# Nanobody substitutions against a bacterial ATP-cone domain

The site on this bacterial ATP-cone domain-containing protein posed a problem of mixed chemistry. Its helices presented leucine, isoleucine, valine and tryptophan side chains among polar and charged ones, so a binder had to cover hydrophobic surface while accommodating groups that usually need water or a polar partner.

Target sequence: MDQGVQVKKRDDGTLQPFDRNKVYNSLTAAGVMSNEAECLTVLMEHWVTRNAQSQVVKSSDIRGILIELLKILNPQVATVFESYKKP

Starting nanobody (VHH): EVQLVESGGGLVQPGGSLRLSCAASGRTDDIDVFGWFRQAPGQEREFVALIGLSDDITDYSDSAKGRFTISRDNAKNTVYLQMNSLKPEDTGVYFCAAMQLSRHPVDYWGQGTQVTVSS

In silico complex, binder last:
Amino acid sequence: MDQGVQVKKRDDGTLQPFDRNKVYNSLTAAGVMSNEAECLTVLMEHWVTRNAQSQVVKSSDIRGILIELLKILNPQVATVFESYKKP
Amino acid sequence: EVQLVESGGGLVQPGGSLRLSCAASGRTDDIDVFGWFRQAPGQEREFVALIGLSDDITDYSDSAKGRFTISRDNAKNTVYLQMNSLKPEDTGVYFCAAMQLSRHPVDYWGQGTQVTVSS
Repeated sequence: MDQGVQVKKRDDGTLQPFDRNKVYNSLTAAGVMSNEAECLTVLMEHWVTRNAQSQVVKSSDIRGILIELLKILNPQVATVFESYKKP
Repeated sequence: EVQLVESGGGLVQPGGSLRLSCAASGRTDDIDVFGWFRQAPGQEREFVALIGLSDDITDYSDSAKGRFTISRDNAKNTVYLQMNSLKPEDTGVYFCAAMQLSRHPVDYWGQGTQVTVSS
């Protein structure tokens, strides 16, 4: 896991280290079962490592990818996840 | 520009086993996830299993858990679905899929292979 990758926040453009727990917790909060949330979190870790541009990825891209995966895997949960907003 | 060819389907009695193969060719470097889906007559296509770039990243539908195993052989660019303890409810056309992860993913589908479980 590359701990140097930064996530660019959509609302203010600030950079924060990639935090897999934020991905995992957002999925379980939307109703994704723990084993599937872990699978999706690991997929995102790999994606982030492969796709970071100068060690930066956008939070909006992470969210968009998760939405599209959930639409394939569990459309009902995808609907809940799309409506979920974090402060 | 990814081609997926399924094989291994057939007729089997309940309790039997089948192993499906999906050979991938073309520009596979950008594929992040492979999966298996199935469609029974008169039903919508449903998710069965997925596997990521790492062979240890797998997920299964509730109906597949404990009975089916997805795996891959990167040297052969091939994904497998081992199906055990087959039930008549597993009958359908099984499709292989390849996905590039993005906000607008590109999906590639095989032609499908028929699986029939009949007592």

Every structure and every effect on binding described here was computed, and none was measured. Numbering runs sequentially along each chain, without an antibody scheme. Each mutant was built from and compared with the template, the best design up to that point.

## Leu101Ile

Leu101Ile in CDR3 left predicted affinity about the same, and was not kept. Leucine had lain against the target's Trp47, Ile65 and Leu69, with a backbone hydrogen bond to Trp47. Isoleucine met Leu43 and Trp47 in a shifted pose. The nanobody lost contacts with target Ile72 and Leu73 but gained others with Cys39, His46 and Arg50, which may have evened out.

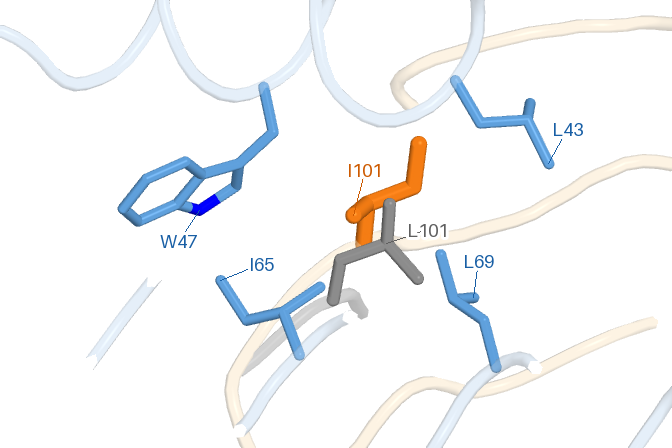
Leu101Ile near target Leu43, Trp47, Ile65 and Leu69, with the old side chain gray, the new one orange and target residues blue. The close-ups each come from a single predicted structure, whose polar contacts are dashed; the discussion ignores those that don't recur across predictions.

## Asp32Tyr and Asp59Gly

With Asp32Tyr in CDR1 and Asp59Gly in CDR2, predicted binding was weaker. Asp32 had formed a salt bridge with target Arg50, while Asp59 had rested against Cys39 and the like-charged Glu36. The mutant could not be placed reliably. Losing the salt bridge was a plausible cost, but neither substitution was tested alone.

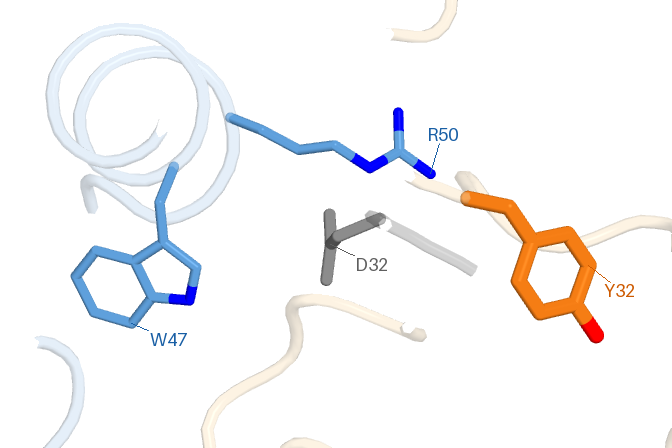
Asp32Tyr beside target Trp47 and Arg50.

## Leu53Arg and Met99Ile

Predicted affinity rose with Leu53Arg in CDR2 and Met99Ile in CDR3, and this mutant became the template. Like methionine, Ile99 touched target Ile72, a natural partner for a branched hydrocarbon. Arg53 kept leucine's contact with target Arg50 but brought like charges together, and the nanobody's Asp32 lost its salt bridge. These contacts did not explain the gain.

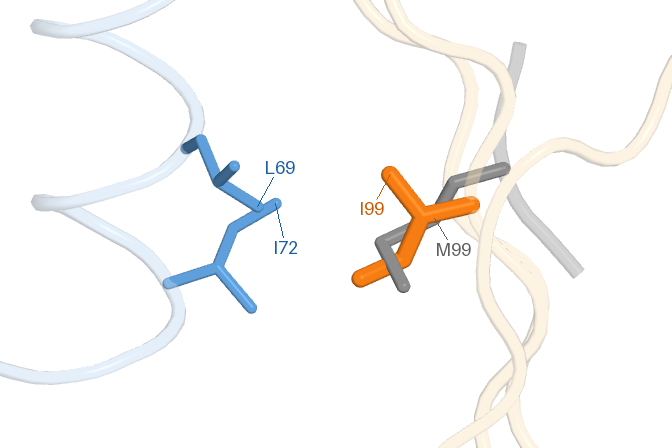
Met99Ile beside target Leu69 and Ile72.

## Pro105Leu

Pro105Leu in CDR3 made predicted binding stronger and was carried forward. Proline had contacted target Glu68, whereas leucine also reached Leu69, and framework Trp109 now met target Ile72. The longer side chain probably covered more of the hydrophobic helix face.

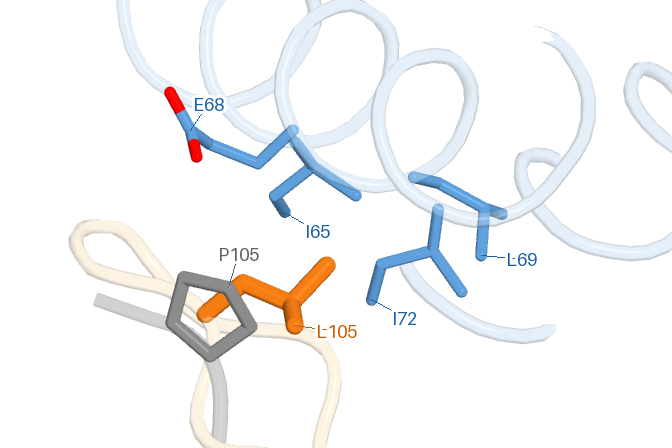
Pro105Leu with target Ile65, Glu68, Leu69 and Ile72.

## Ile99Arg and Ser102Pro

The CDR3 pair Ile99Arg and Ser102Pro was predicted to bind far worse. In the template, Ile99 sat against target Leu69 and Ile72, and Ser102 only grazed Trp47 and Ile65. No dependable pose emerged for the mutant. Arginine may have forced a charge onto hydrophobic surface, or proline may have distorted the loop.

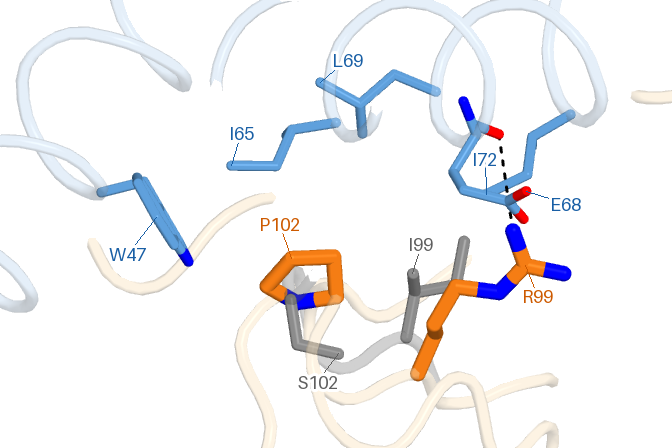
Ile99Arg and Ser102Pro with target Trp47, Ile65, Glu68, Leu69 and Ile72.

## Asp59Pro and Arg103Lys

Combining Asp59Pro with Arg103Lys in CDR3 lowered predicted affinity. Pro59 kept the contact with target Cys39 and lost the one with Glu36. Arg103, though close to target Lys58, had made a salt bridge with Asp61, while the shorter lysine only brushed Asp61 and Ile65. Either loss could have outweighed the relief from like charges.

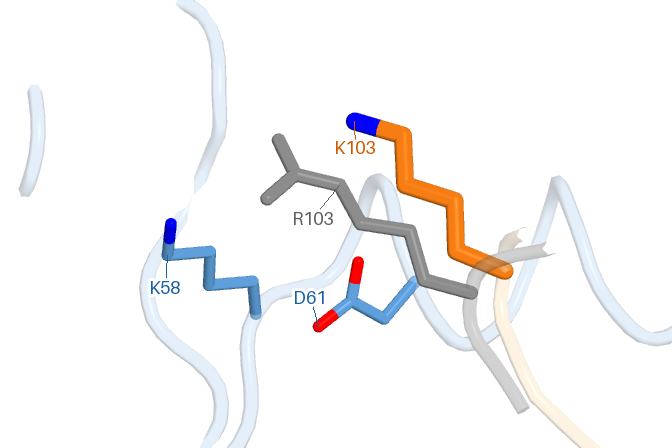
Arg103Lys near target Lys58 and Asp61.

## Leu50Tyr and Leu105Tyr

Predicted binding was much weaker with Leu50Tyr in CDR2 and Leu105Tyr in CDR3. The nanobody's Leu50 had touched target Leu73, and Leu105 had touched Glu68 and Leu69. The mutant's position on the target was uncertain, suggesting that at least one site could not accommodate a large ring with a hydroxyl group.

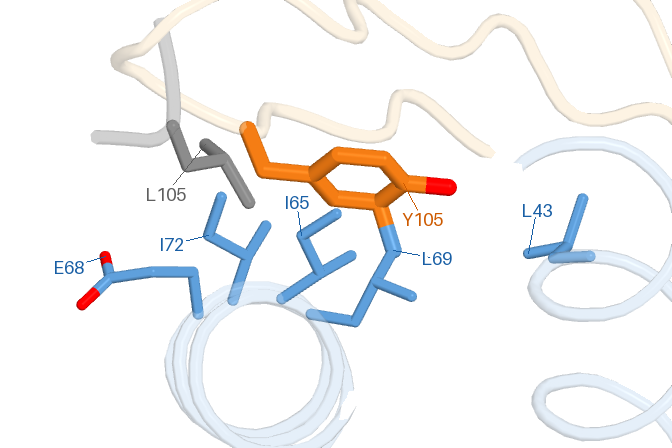
Leu105Tyr with target Leu43, Ile65, Glu68, Leu69 and Ile72.

## Ser102Val

Predicted affinity fell with Ser102Val. Serine had been at the fringe of target Trp47 and Ile65, and the valine residue made a backbone hydrogen bond to Trp47. That bond did not account for the decline, though branching next to the backbone may have suited the loop poorly.

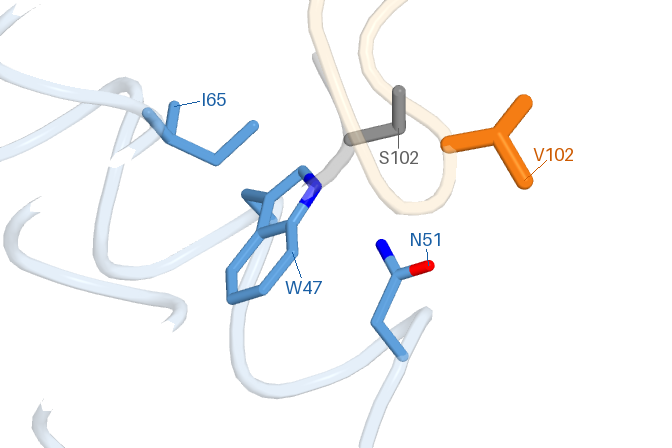
Ser102Val near target Trp47, Asn51 and Ile65.

## Gly52Leu and Ile57Leu

The CDR2 mutant with Gly52Leu and Ile57Leu was predicted to bind better and became the template. Glycine had scarcely reached target Leu43, but Leu52 nestled against Cys39, Val42 and Leu43. Ile57 had spanned Val42, Leu43 and His46, of which Leu57 retained only Val42.

Nearby, the nanobody's Ser54 and Asp55 gained hydrogen bonds to His46, its Leu50 reached Cys39, and Arg53 no longer crowded target Arg50. Its Phe37 and Asp59 lost contact with Leu73 and Cys39, respectively. The two leucines probably shared the hydrophobic patch in a way that let the loop settle, although their contributions were not separated.

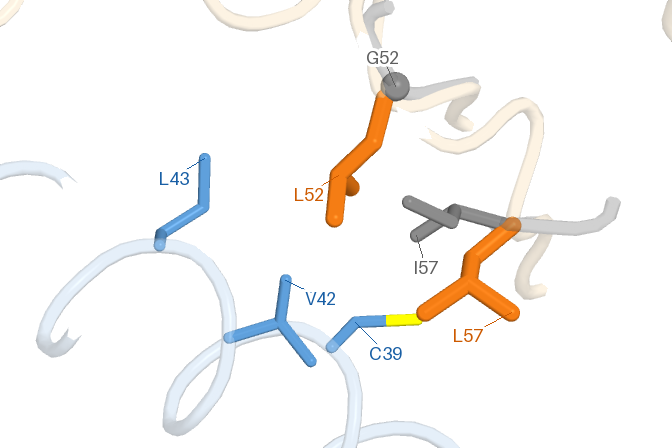
Gly52Leu and Ile57Leu with target Cys39, Val42 and Leu43, the old binder laid onto the new pose.

## Ser54Phe and Ser102Gly

Ser54Phe in CDR2 with Ser102Gly made little difference to predicted binding, so the template stayed. Phenylalanine gave up serine's hydrogen bond to target His46 and found no lasting partner. Gly102 preserved the backbone hydrogen bond to Trp47 that Ser102 made in this template. Neither serine hydroxyl seemed essential.

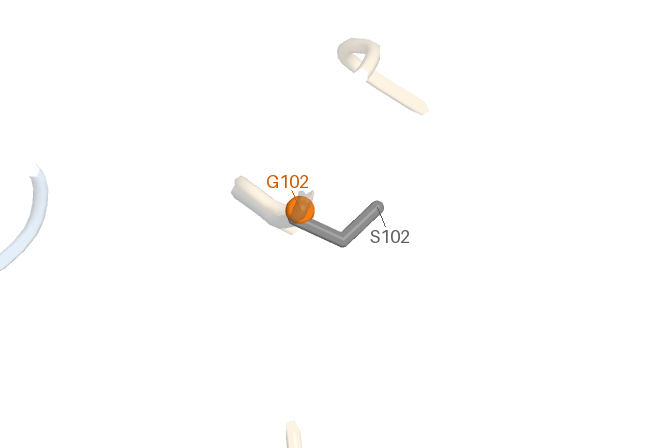
Ser102Gly, with no target residue near enough to be drawn.

## Val33Ile and Asp59Tyr

Predicted affinity was lower for Val33Ile in CDR1 combined with Asp59Tyr. Ile33 touched target Leu43 as valine had. Asp59 had hydrogen-bonded to Asn35 while lying against Glu36, and tyrosine instead bonded to Glu36 and leaned on Asn35 and Cys39. However, the nanobody's Leu50 lost Cys39, and Thr58 lost its backbone hydrogen bond to Asn35. The ring may have gained contacts at its neighbors' expense.

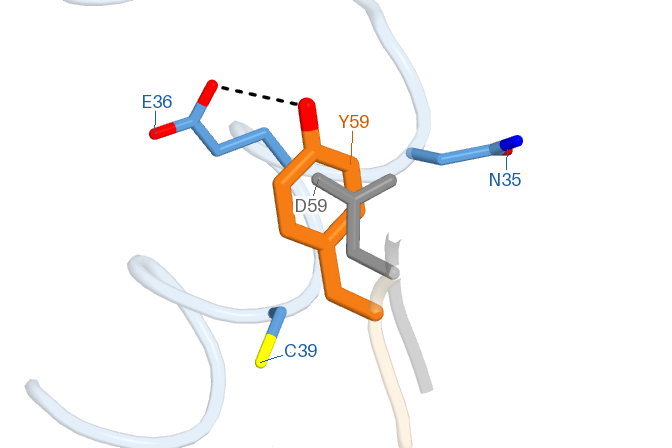
Asp59Tyr with target Asn35, Glu36 and Cys39.

## Val33Ala and Ser102Gly

Val33Ala together with Ser102Gly was predicted to bind about as well as the template, and was not adopted. Alanine fell almost out of reach of target Leu43, while Gly102 again kept the backbone bond to Trp47. The nanobody's Leu50 and Ile99 lost their contacts with Cys39 and Ile72, respectively. Why these losses cost so little was unclear.

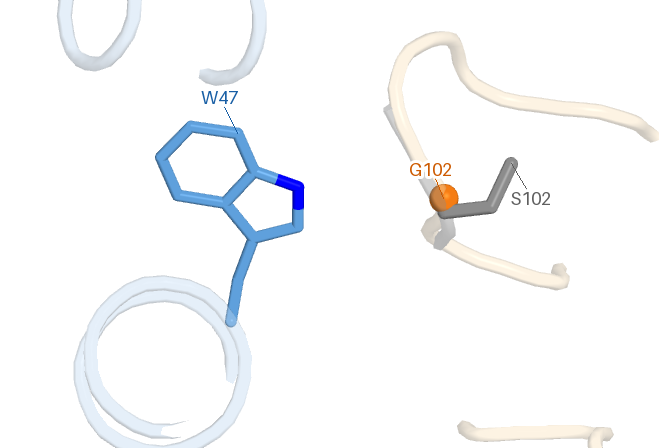
Ser102Gly beside target Trp47.

## Leu57Tyr and Ser102Val

Leu57Tyr paired with Ser102Val weakened predicted binding. Tyrosine added target Cys39 to leucine's contact with Val42, and the backbone hydrogen bond from position 102 moved from Trp47 to Asn51. Since Ser102Val alone had lowered predicted affinity in an earlier template, valine was the likelier cause, though tyrosine could have contributed.

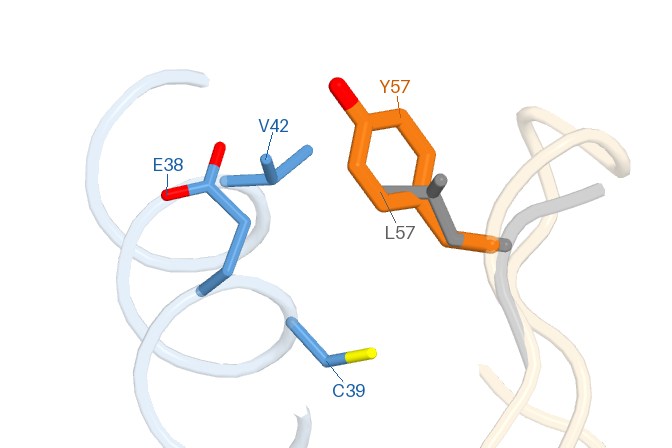
Leu57Tyr with target Glu38, Cys39 and Val42.

## Leu50Arg

With Leu50Arg, predicted affinity fell sharply. Leucine had lain between target Cys39 and Leu73. Arginine kept Leu73 and formed a salt bridge with Glu36, but left Cys39. Framework Phe47 lost Leu73 and Asp55 lost its hydrogen bond to His46, while the nanobody's Leu57, Asp59 and Ile99 gained contacts. The salt bridge apparently could not repay the cost of a long, charged side chain in a hydrophobic spot.

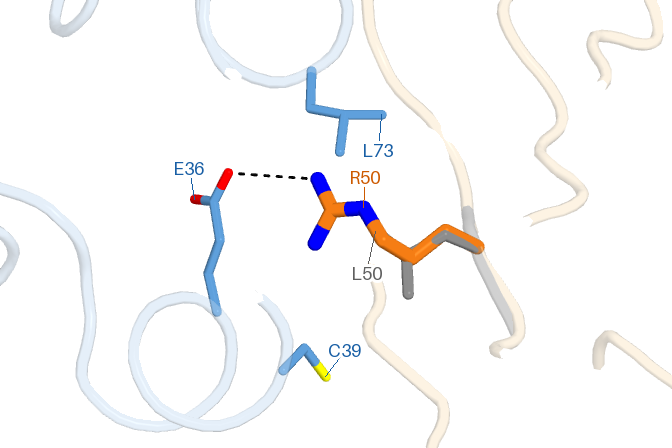
Leu50Arg with target Glu36, Cys39 and Leu73.

## His104Tyr

Predicted binding was essentially unchanged by His104Tyr in CDR3, which was not retained. Histidine had skimmed target Ile65 and Glu68, and tyrosine skimmed only Ile65. The position was probably too peripheral for the choice of ring to matter.

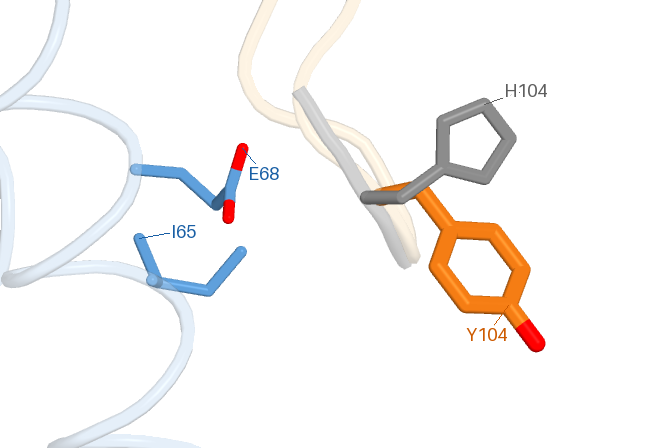
His104Tyr near target Ile65 and Glu68.

## Leu57Met and Thr58Val

The CDR2 pair Leu57Met and Thr58Val held predicted affinity level and did not replace the template. Methionine extended leucine's contact with target Val42 to Glu38 and Cys39, without evident benefit. Val58 kept the hydrogen bond to Asn35, which came from the backbone and so did not need threonine's hydroxyl.

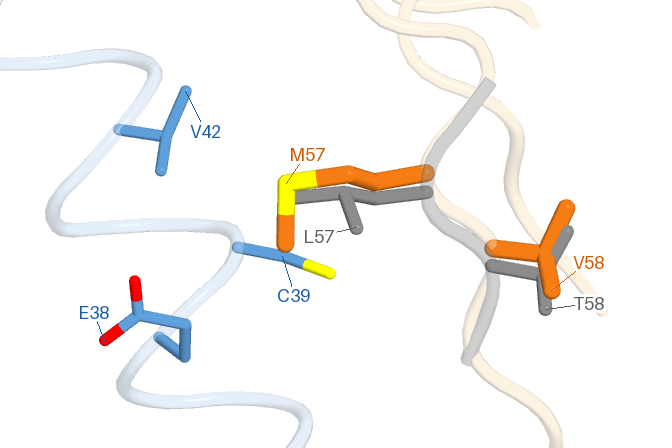
Leu57Met and Thr58Val with target Glu38, Cys39 and Val42.

## The resulting design

The best design carried Gly52Leu, Leu53Arg, Ile57Leu, Met99Ile and Pro105Leu. It was predicted to bind far better than the starting nanobody, and its interface was modelled with confidence.

Final sequence: EVQLVESGGGLVQPGGSLRLSCAASGRTDDIDVFGWFRQAPGQEREFVALILRSDDLTDYSDSAKGRFTISRDNAKNTVYLQMNSLKPEDTGVYFCAAIQLSRHLVDYWGQGTQVTVSS

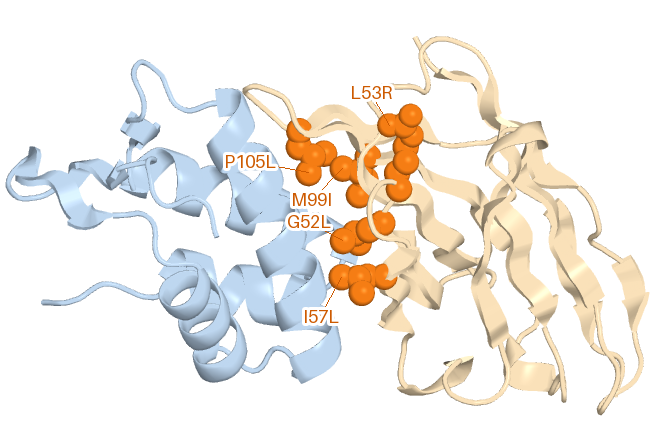
The final complex, with the target pale blue, the nanobody pale orange and side chains that differ from the start as orange spheres.

## What the target asked of a binder

The predictions favored medium-sized aliphatic side chains over the hydrophobic helix faces. In CDR2, leucines at 50, 52 and 57 covered target Cys39, Val42, Leu43 and Leu73. In CDR3, Ile99, Leu101 and Leu105 covered Leu43, Trp47, Leu69 and Ile72, with framework Phe37, Phe47 and Trp109 closing in on Ile72 and Leu73. Of the gains, only leucine at 105 was established on its own.

Polar contacts framed this core. The nanobody's Asp32 paired with target Arg50, Ser54 and Asp55 bonded to His46, and Asp59 and the backbone of position 58 bonded to Asn35. Position 102 bonded to Trp47 through its backbone and did best with serine or glycine, while positions 54, 58 and 104 appeared tolerant.

The predictions argued most clearly against arginine at 50 and valine at 102. Paired substitutions also cast doubt on tyrosine at 50 or 105, arginine at 99, proline at 102, and replacing Asp32, Asp59 or Arg103. A new salt bridge or the removal of a like charge did not guarantee higher predicted affinity, particularly when neighboring contacts were lost.